The target is an MPN domain-containing protein from Odoribacteraceae.

Target sequence: MKSFRPNEVKLIYPTVKQAEQVRLVSPYEAFEFALQFYDEDTIQHHITTKVILLSGNSAVLGVMTVSESAHTYDIVETKFILQAAILANAKSIIVVSNSPSGDLEPNDAEKDLKNQIKLAAYLFDIELADYLLINNEDYYSFADNKVL

Starting minibinder: SVEIQIVESPELPGSQVRIELDREARVLRVDVIVVSDGKVLEFPVTIDLSLIPSEERIARIKAKAIELFEMLLAEN

Predicted complex (target, then binder):
């Protein structure tokens, strides 16, 4: 029996004192944080892509699920990422996608998506801080591999 | 009406940024093309005007698009 949990959990920190806010300053921290929003029952079965919205001091403003299917991104989903980032007054974003197969080597579609988001965010003064490909044990960071 | 701005590179013929503001379709289109060593790199971006709250922001986005084009030219 599959355990179904909405991946729409939004971490809201504006009512939390500054010292209690989650800050993500390394790819490993971002991986561990992001993994909390993936279902153990589904992380190996379909692709879910999420965006982490960050303040100027890398504090998490929110997490949003962008896509929950095997489909790659379409233009509508990129627009939604930008809309959320603009409305939250995010200064940077981290995009996260799981790999159901466990393979963390980025494919051409993931490389194209990284560039599309990075260029579109740049037009709004928003940094793509990283793009993480994850499985239940490990991650690939475009930033760590110096290809962001 | 549709407003089009094109900035070209004399050093890399075929390289350009094209910025199209279409108020009827409610989109701003930015298309950056870099041609180098016989290769063409193209980065199209379409932005819904609902995400752009002011004419000042539109002007800034146009400036950022030209800046991005110049940075990519310098890298190639």
């Amino acid at each position: 029996m599959k355990s179904f949990r909405p991946n729409e959990v939004k971490l809201i920190y504006p009512t939390v004192k500054q010292a209690e806010q989650v800050r993500l300053v390394s790819p490993y921290e971002a991986f561990e944080f992001a993994l909390q929003f993936y279902d153990e029952d589904t992380i190996q079965h379909h692709i879910t892509t999420k965006v982490i919205l960050l303040s100027g001091n890398s504090a998490v403003l929110g997490v949003m699920t962008v896509s929950e299917s095997a489909h790659t991104y379409d233009i509508v989903e990129t627009k939604f990422i930008l809309q959320a980032a603009i409305l939250a007054n995010a200064k940077s974003i981290i995009v996260v996608s799981n790999s159901p197969s466990g393979d963390l080597e980025p494919n051409d579609a993931e490389k194209d998506l990284k560039n599309q988001i990075k260029l579109a965010a740049y037009l709004f003064d928003i940094e793509l801080a990283d793009y993480l490909l994850i499985n239940n044990e490990d991650y690939y960071s475009f930033a760590d591999n110096k290809v962001l | 009406s549709v407003e089009i701005q094109i900035v070209e590179s004399p050093e890399l013929p075929g390289s350009q940024v094209r910025i199209e503001l279409d108020r009827e379709a409610r989109v701003l289109r930015v298309d950056v093309i870099v041609v180098s060593d016989g290769k063409v790199l193209e980065f199209p971006v379409t932005i819904d005007l609902s995400l752009i709250p002011s004419e000042e922001r539109i002007a800034r986005i146009k400036a950022k698009a030209i800046e991005l084009f110049e940075m990519l030219l310098a890298e190639n």

All structures and binding effects here are computed predictions, not experimental measurements.

## Round 1

How do the binder edits V45L, in strand 4, and R60K, in helix 1, affect the starting design?

Predicted binding is reduced. Lysine keeps the salt bridge to target D125, but where valine touches target A120 and L123, leucine touches only A120. That loss may be the cause, though neither edit is tested alone.

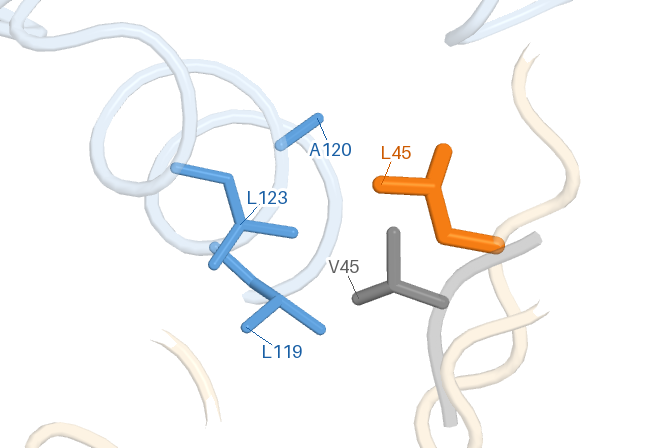
V45L, with the old side chain gray, the new one orange, and target L119, A120 and L123 blue. Dashes in these pictures mark polar contacts in a single prediction; some don't hold up in repeat predictions, and the text doesn't count them.

## Round 2

What happens with I47L in the binder's strand 4 and L51W in the following loop?

The pair reduces predicted binding. Position 47 still meets target F124, while position 51 keeps target Q83 but loses I86. The bulky tryptophan may fit this patch less well than leucine.

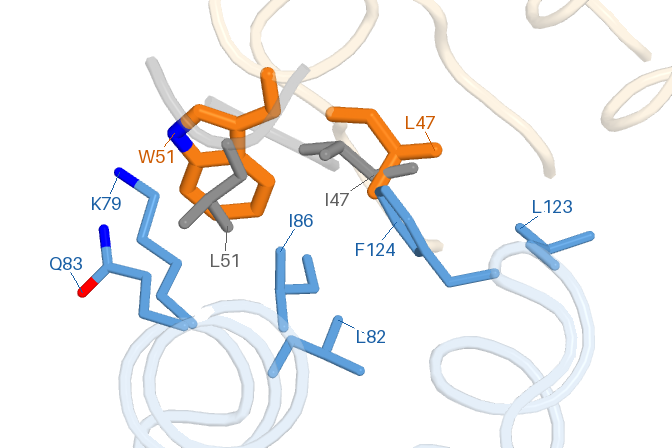
L51W and I47L beside target Q83, I86 and F124.

## Round 3

What if the binder's loop takes a polar side chain, L51Q?

Predicted binding is greatly reduced, and the binder cannot be placed reliably. Leucine lies against target Q83 and I86, and glutamine's amide is probably a poor substitute for its nonpolar tip.

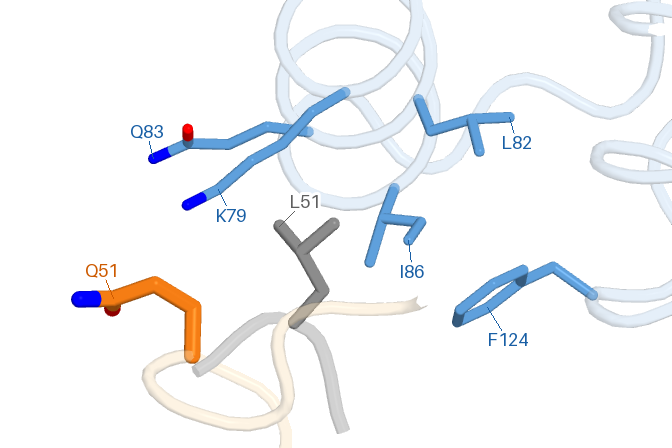
L51Q overlaid on the earlier pose, near target Q83 and I86.

## Round 4

Does K64R in the binder's helix make a difference?

Predicted binding is essentially unchanged, so the edit is not kept. Both positive side chains touch target Y122 and L123 and pair with D125. Arginine adds a hydrogen bond to the Y122 backbone and rests against D125, with no evident benefit.

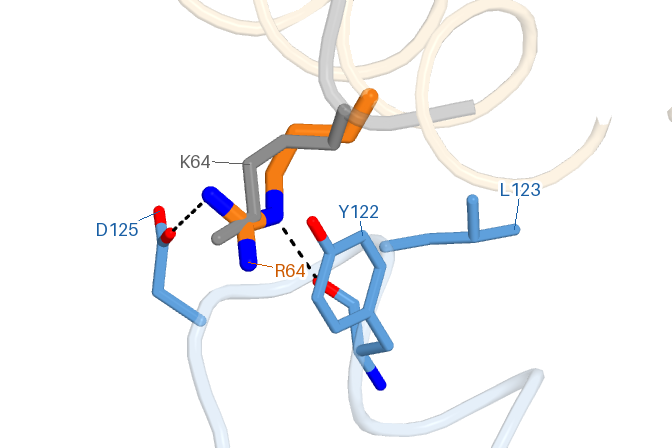
K64R with target Y122, L123 and D125.

## Round 5

How does the binder fare with L51F?

Its predicted binding is reduced. Like tryptophan, phenylalanine retains target Q83 and loses I86, suggesting that aromatic rings fit poorly here. Added contact between binder E67 and target Y122 does not compensate.

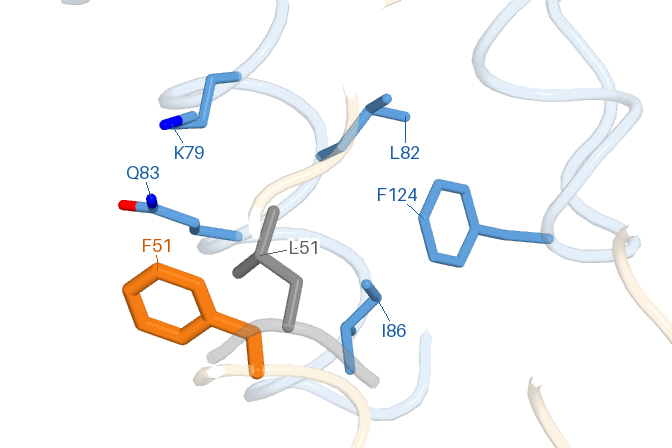
L51F near target Q83 and I86.

## Round 6

What comes of combining V30I in the binder's strand 3, D48Q in strand 4 and L68W in the helix?

Predicted binding drops sharply, leaving the complex uncertain. Beforehand, V30 touches target L123, L68 touches target L119 and Y122, and D48 has no stable partner. Larger side chains may crowd the interface, but no single edit can be blamed.

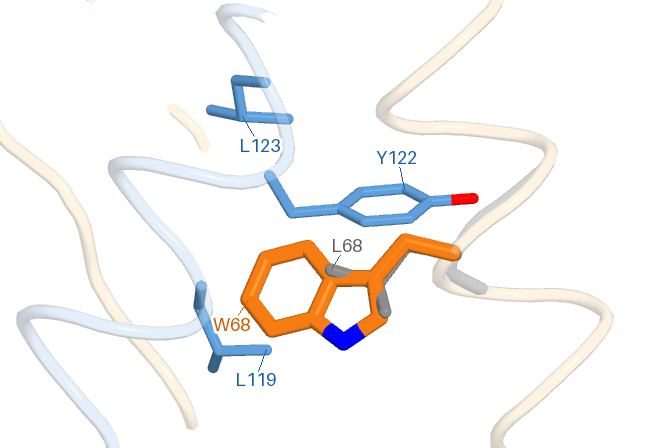
L68W overlaid on the earlier pose, with target L119, Y122 and L123.

## Round 7

What do D48T, L51A and K64M do to the binder?

They greatly reduce predicted binding, and no dependable arrangement emerges. Alanine has little reach toward target Q83 and I86, and uncharged methionine cannot replace lysine's salt bridge to target D125. Either could contribute.

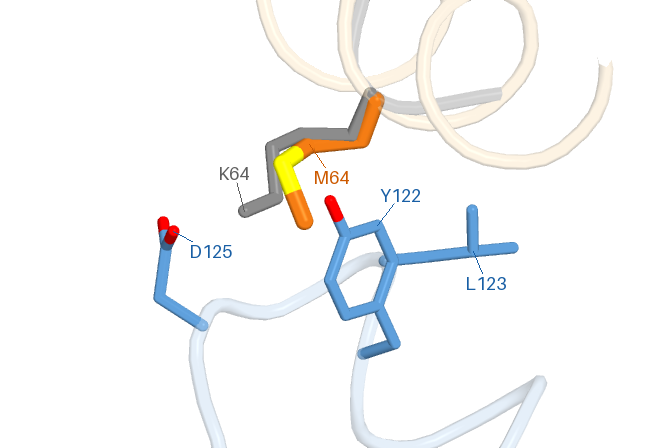
K64M overlaid on the earlier pose, with target Y122, L123 and D125.

## Round 8

What is the effect of F43I in the binder's strand 4?

Predicted binding is improved, making this the best design so far. Isoleucine keeps phenylalanine's contacts with target N115 and L119 and adds Q116, so the smaller, branched side chain may sit better against this target helix. The gain comes despite binder V30 leaving target L123 and binder R57 no longer resting against target F124.

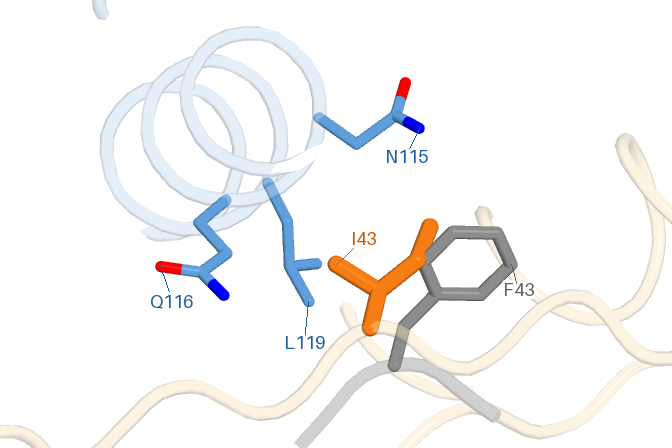
F43I with target N115, Q116 and L119.

## Round 9

With I43 carried forward, what does I52K in the binder's loop do?

Predicted binding is greatly reduced, and the binder's placement becomes unclear. Isoleucine touches target F124, and a charged lysine probably suits that hydrophobic ring poorly.

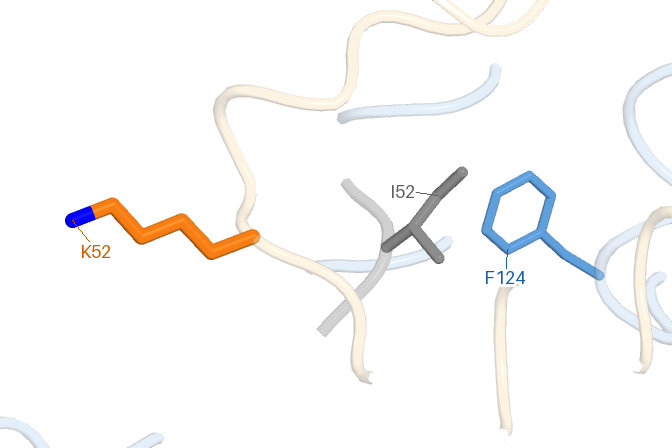
I52K overlaid on the earlier pose, beside target F124.

## Round 10

How do the binder edits L41Q, V45F and K64R work together?

They reduce predicted binding. Position 41 only grazes target N115 either way, and K64R alone was neutral earlier, so V45F is the likeliest cause. Valine meets target Q116, L119 and A120, whereas phenylalanine meets T78, A120, L123 and F124. A longer reach need not mean a better fit.

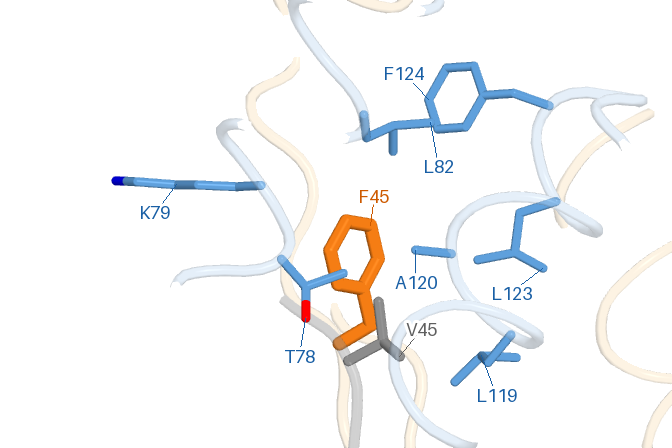
V45F among target T78, L119, A120, L123 and F124.

## Round 11

What follows from I47Y and L68N in the binder?

A large reduction in predicted binding follows, with no trustworthy model of the complex. I47 had touched target F124, and L68 target L119 and Y122. Tyrosine may be too bulky or asparagine too short and polar, but their effects cannot be separated.

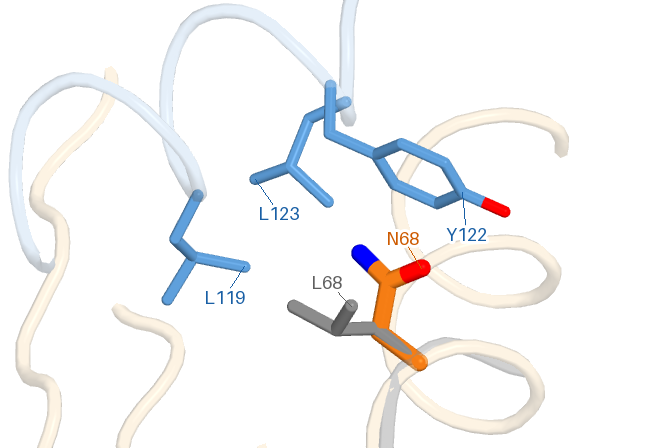
L68N overlaid on the earlier pose, near target L119, Y122 and L123.

## Round 12

What if the binder's helix takes I61V and L68E?

Predicted binding improves, and both edits are kept. Valine retains target L123 but gives up F124. Glutamate touches target L119 and Y122 as leucine did, presumably through its carbon stem. Binder R57 also loses its salt bridge to target D125, so the contacts do not explain the gain.

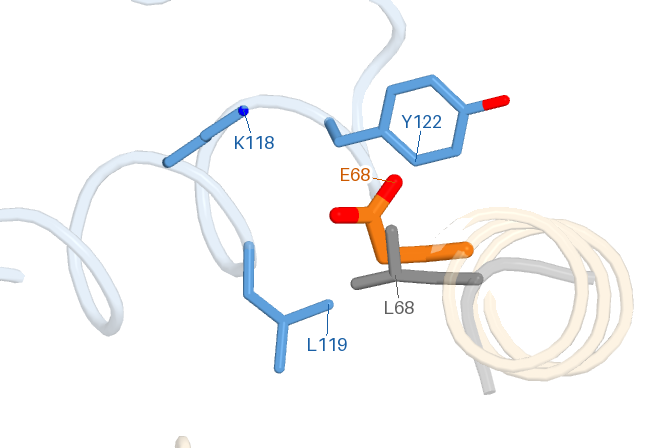
L68E with target K118, L119 and Y122.

## Round 13

How does this binder respond to I52L, R60H and E68Y?

Predicted binding is improved, and all three edits join the best design so far. Leucine preserves contact with target F124. Histidine rests against target D125, replacing arginine's salt bridge with a hydrogen bond. Tyrosine reaches target K118 as well as L119 and Y122, and its broad ring may cover them better, though no edit is isolated.

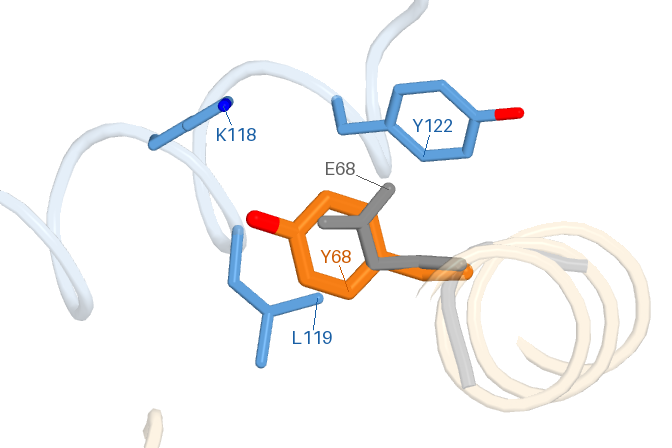
E68Y with target K118, L119 and Y122.

## Round 14

What does a small polar side chain, I47S, do in the binder's strand 4?

Predicted binding stays about the same, and I47 is retained. Isoleucine now touches target L123 and F124, while serine touches only F124, and binder L51 shifts from target L82 to Q83. Hydrophobic bulk at position 47 appears dispensable in this design.

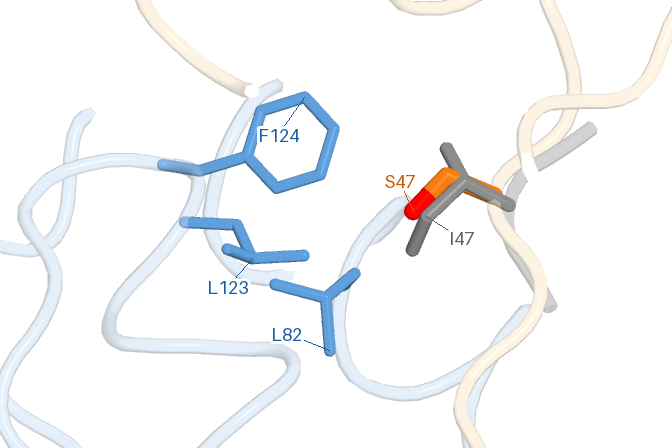
I47S near target L82, L123 and F124.

## Round 15

What results from I43Y together with A65V and Y68M in the binder's helix?

Predicted binding is greatly reduced. V65 and M68 both settle against target L123, but position 43 loses target Q116 and position 68 loses target K118. Binder V45, I47 and L51 also lose contacts, suggesting that added bulk at 43 or 65 displaces the strand and loop.

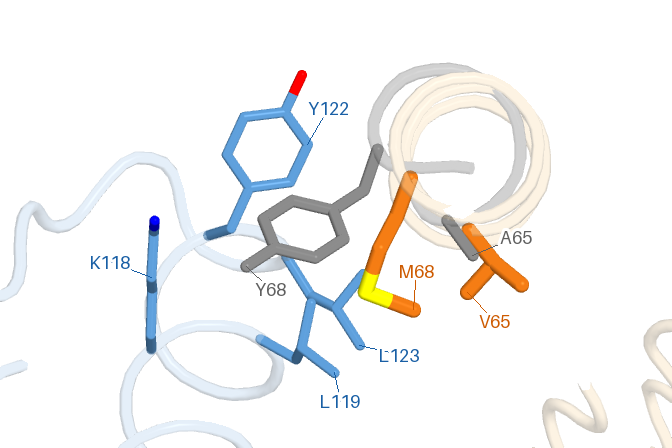
Y68M and A65V with target K118, L119, Y122 and L123.

## Round 16

How does L51M in the binder's loop compare with the best design so far?

It leaves predicted binding about level, so leucine stays. Leucine here touches target L82, I86 and F124, and methionine trades I86 for Q83. A flexible nonpolar chain may adapt where rings do not, and losing I86 is evidently not always costly.

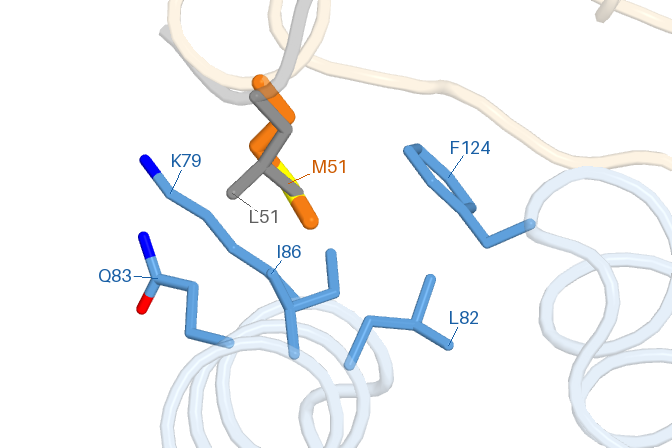
L51M among target L82, Q83, I86 and F124.

## Round 17

What happens when the binder takes I43V, L52F and Y68F?

Predicted binding is reduced. Each position keeps the same target partners, so the contacts offer no explanation. Valine's shorter reach, a ring crowding target F124 or the missing tyrosine hydroxyl could each matter.

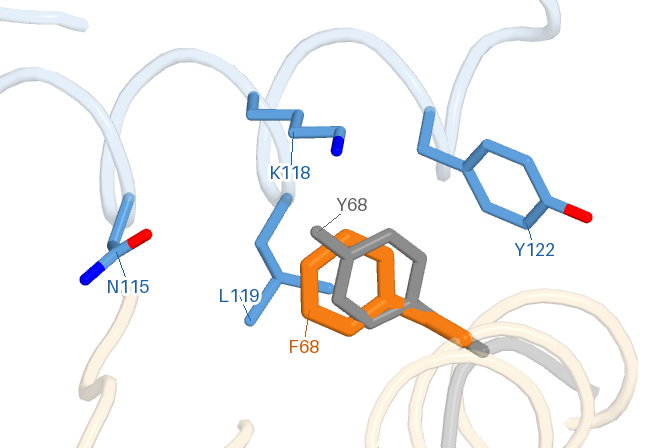
Y68F with target N115, K118, L119 and Y122.

## What this target wants

The best design overall comes from round 13. It carries F43I, I52L, R60H, I61V and L68Y, and its predicted binding is greatly improved over the start.

Final sequence: SVEIQIVESPELPGSQVRIELDREARVLRVDVIVVSDGKVLEIPVTIDLSLLPSEERIAHVKAKAIEYFEMLLAEN

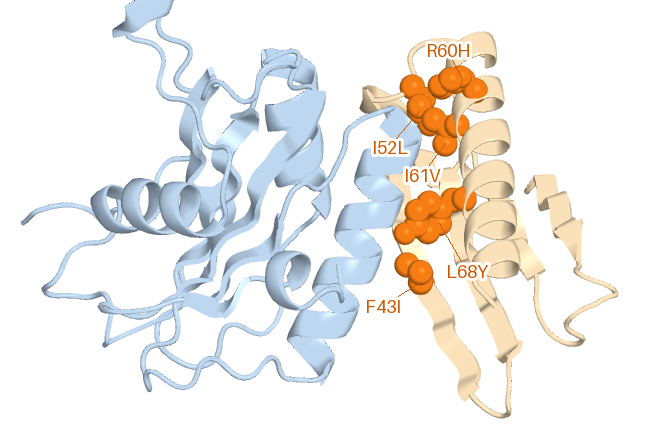
The final complex, with the target pale blue, the binder pale orange, and side chains that differ from the start as orange spheres.

The predictions favor mostly nonpolar cover for the target's helical stretch from N115 to F124. Binder I43 and V45 supply compact, branched side chains around target Q116, L119 and A120, with isoleucine at 43 the only improvement shown by a lone edit. From the binder's helix, V61 meets target L123 and Y68 spans target K118, L119 and Y122, though each arrives with other edits. In the binder's loop, the predictions favor leucine or methionine at 51, near target L82 and F124, and leucine or isoleucine at 52, against F124.

Polar partners complete the modelled interface: binder H60 and K64 engage target D125, binder D48 pairs with target K79, and binder E67 hydrogen-bonds to target Y122. Arginine is tolerated at binder position 64, as is serine at 47.

The predictions disfavor glutamine or aromatic rings at binder position 51 and lysine at 52. Larger side chains at 45 also look unfavorable, although they are tested only in combination.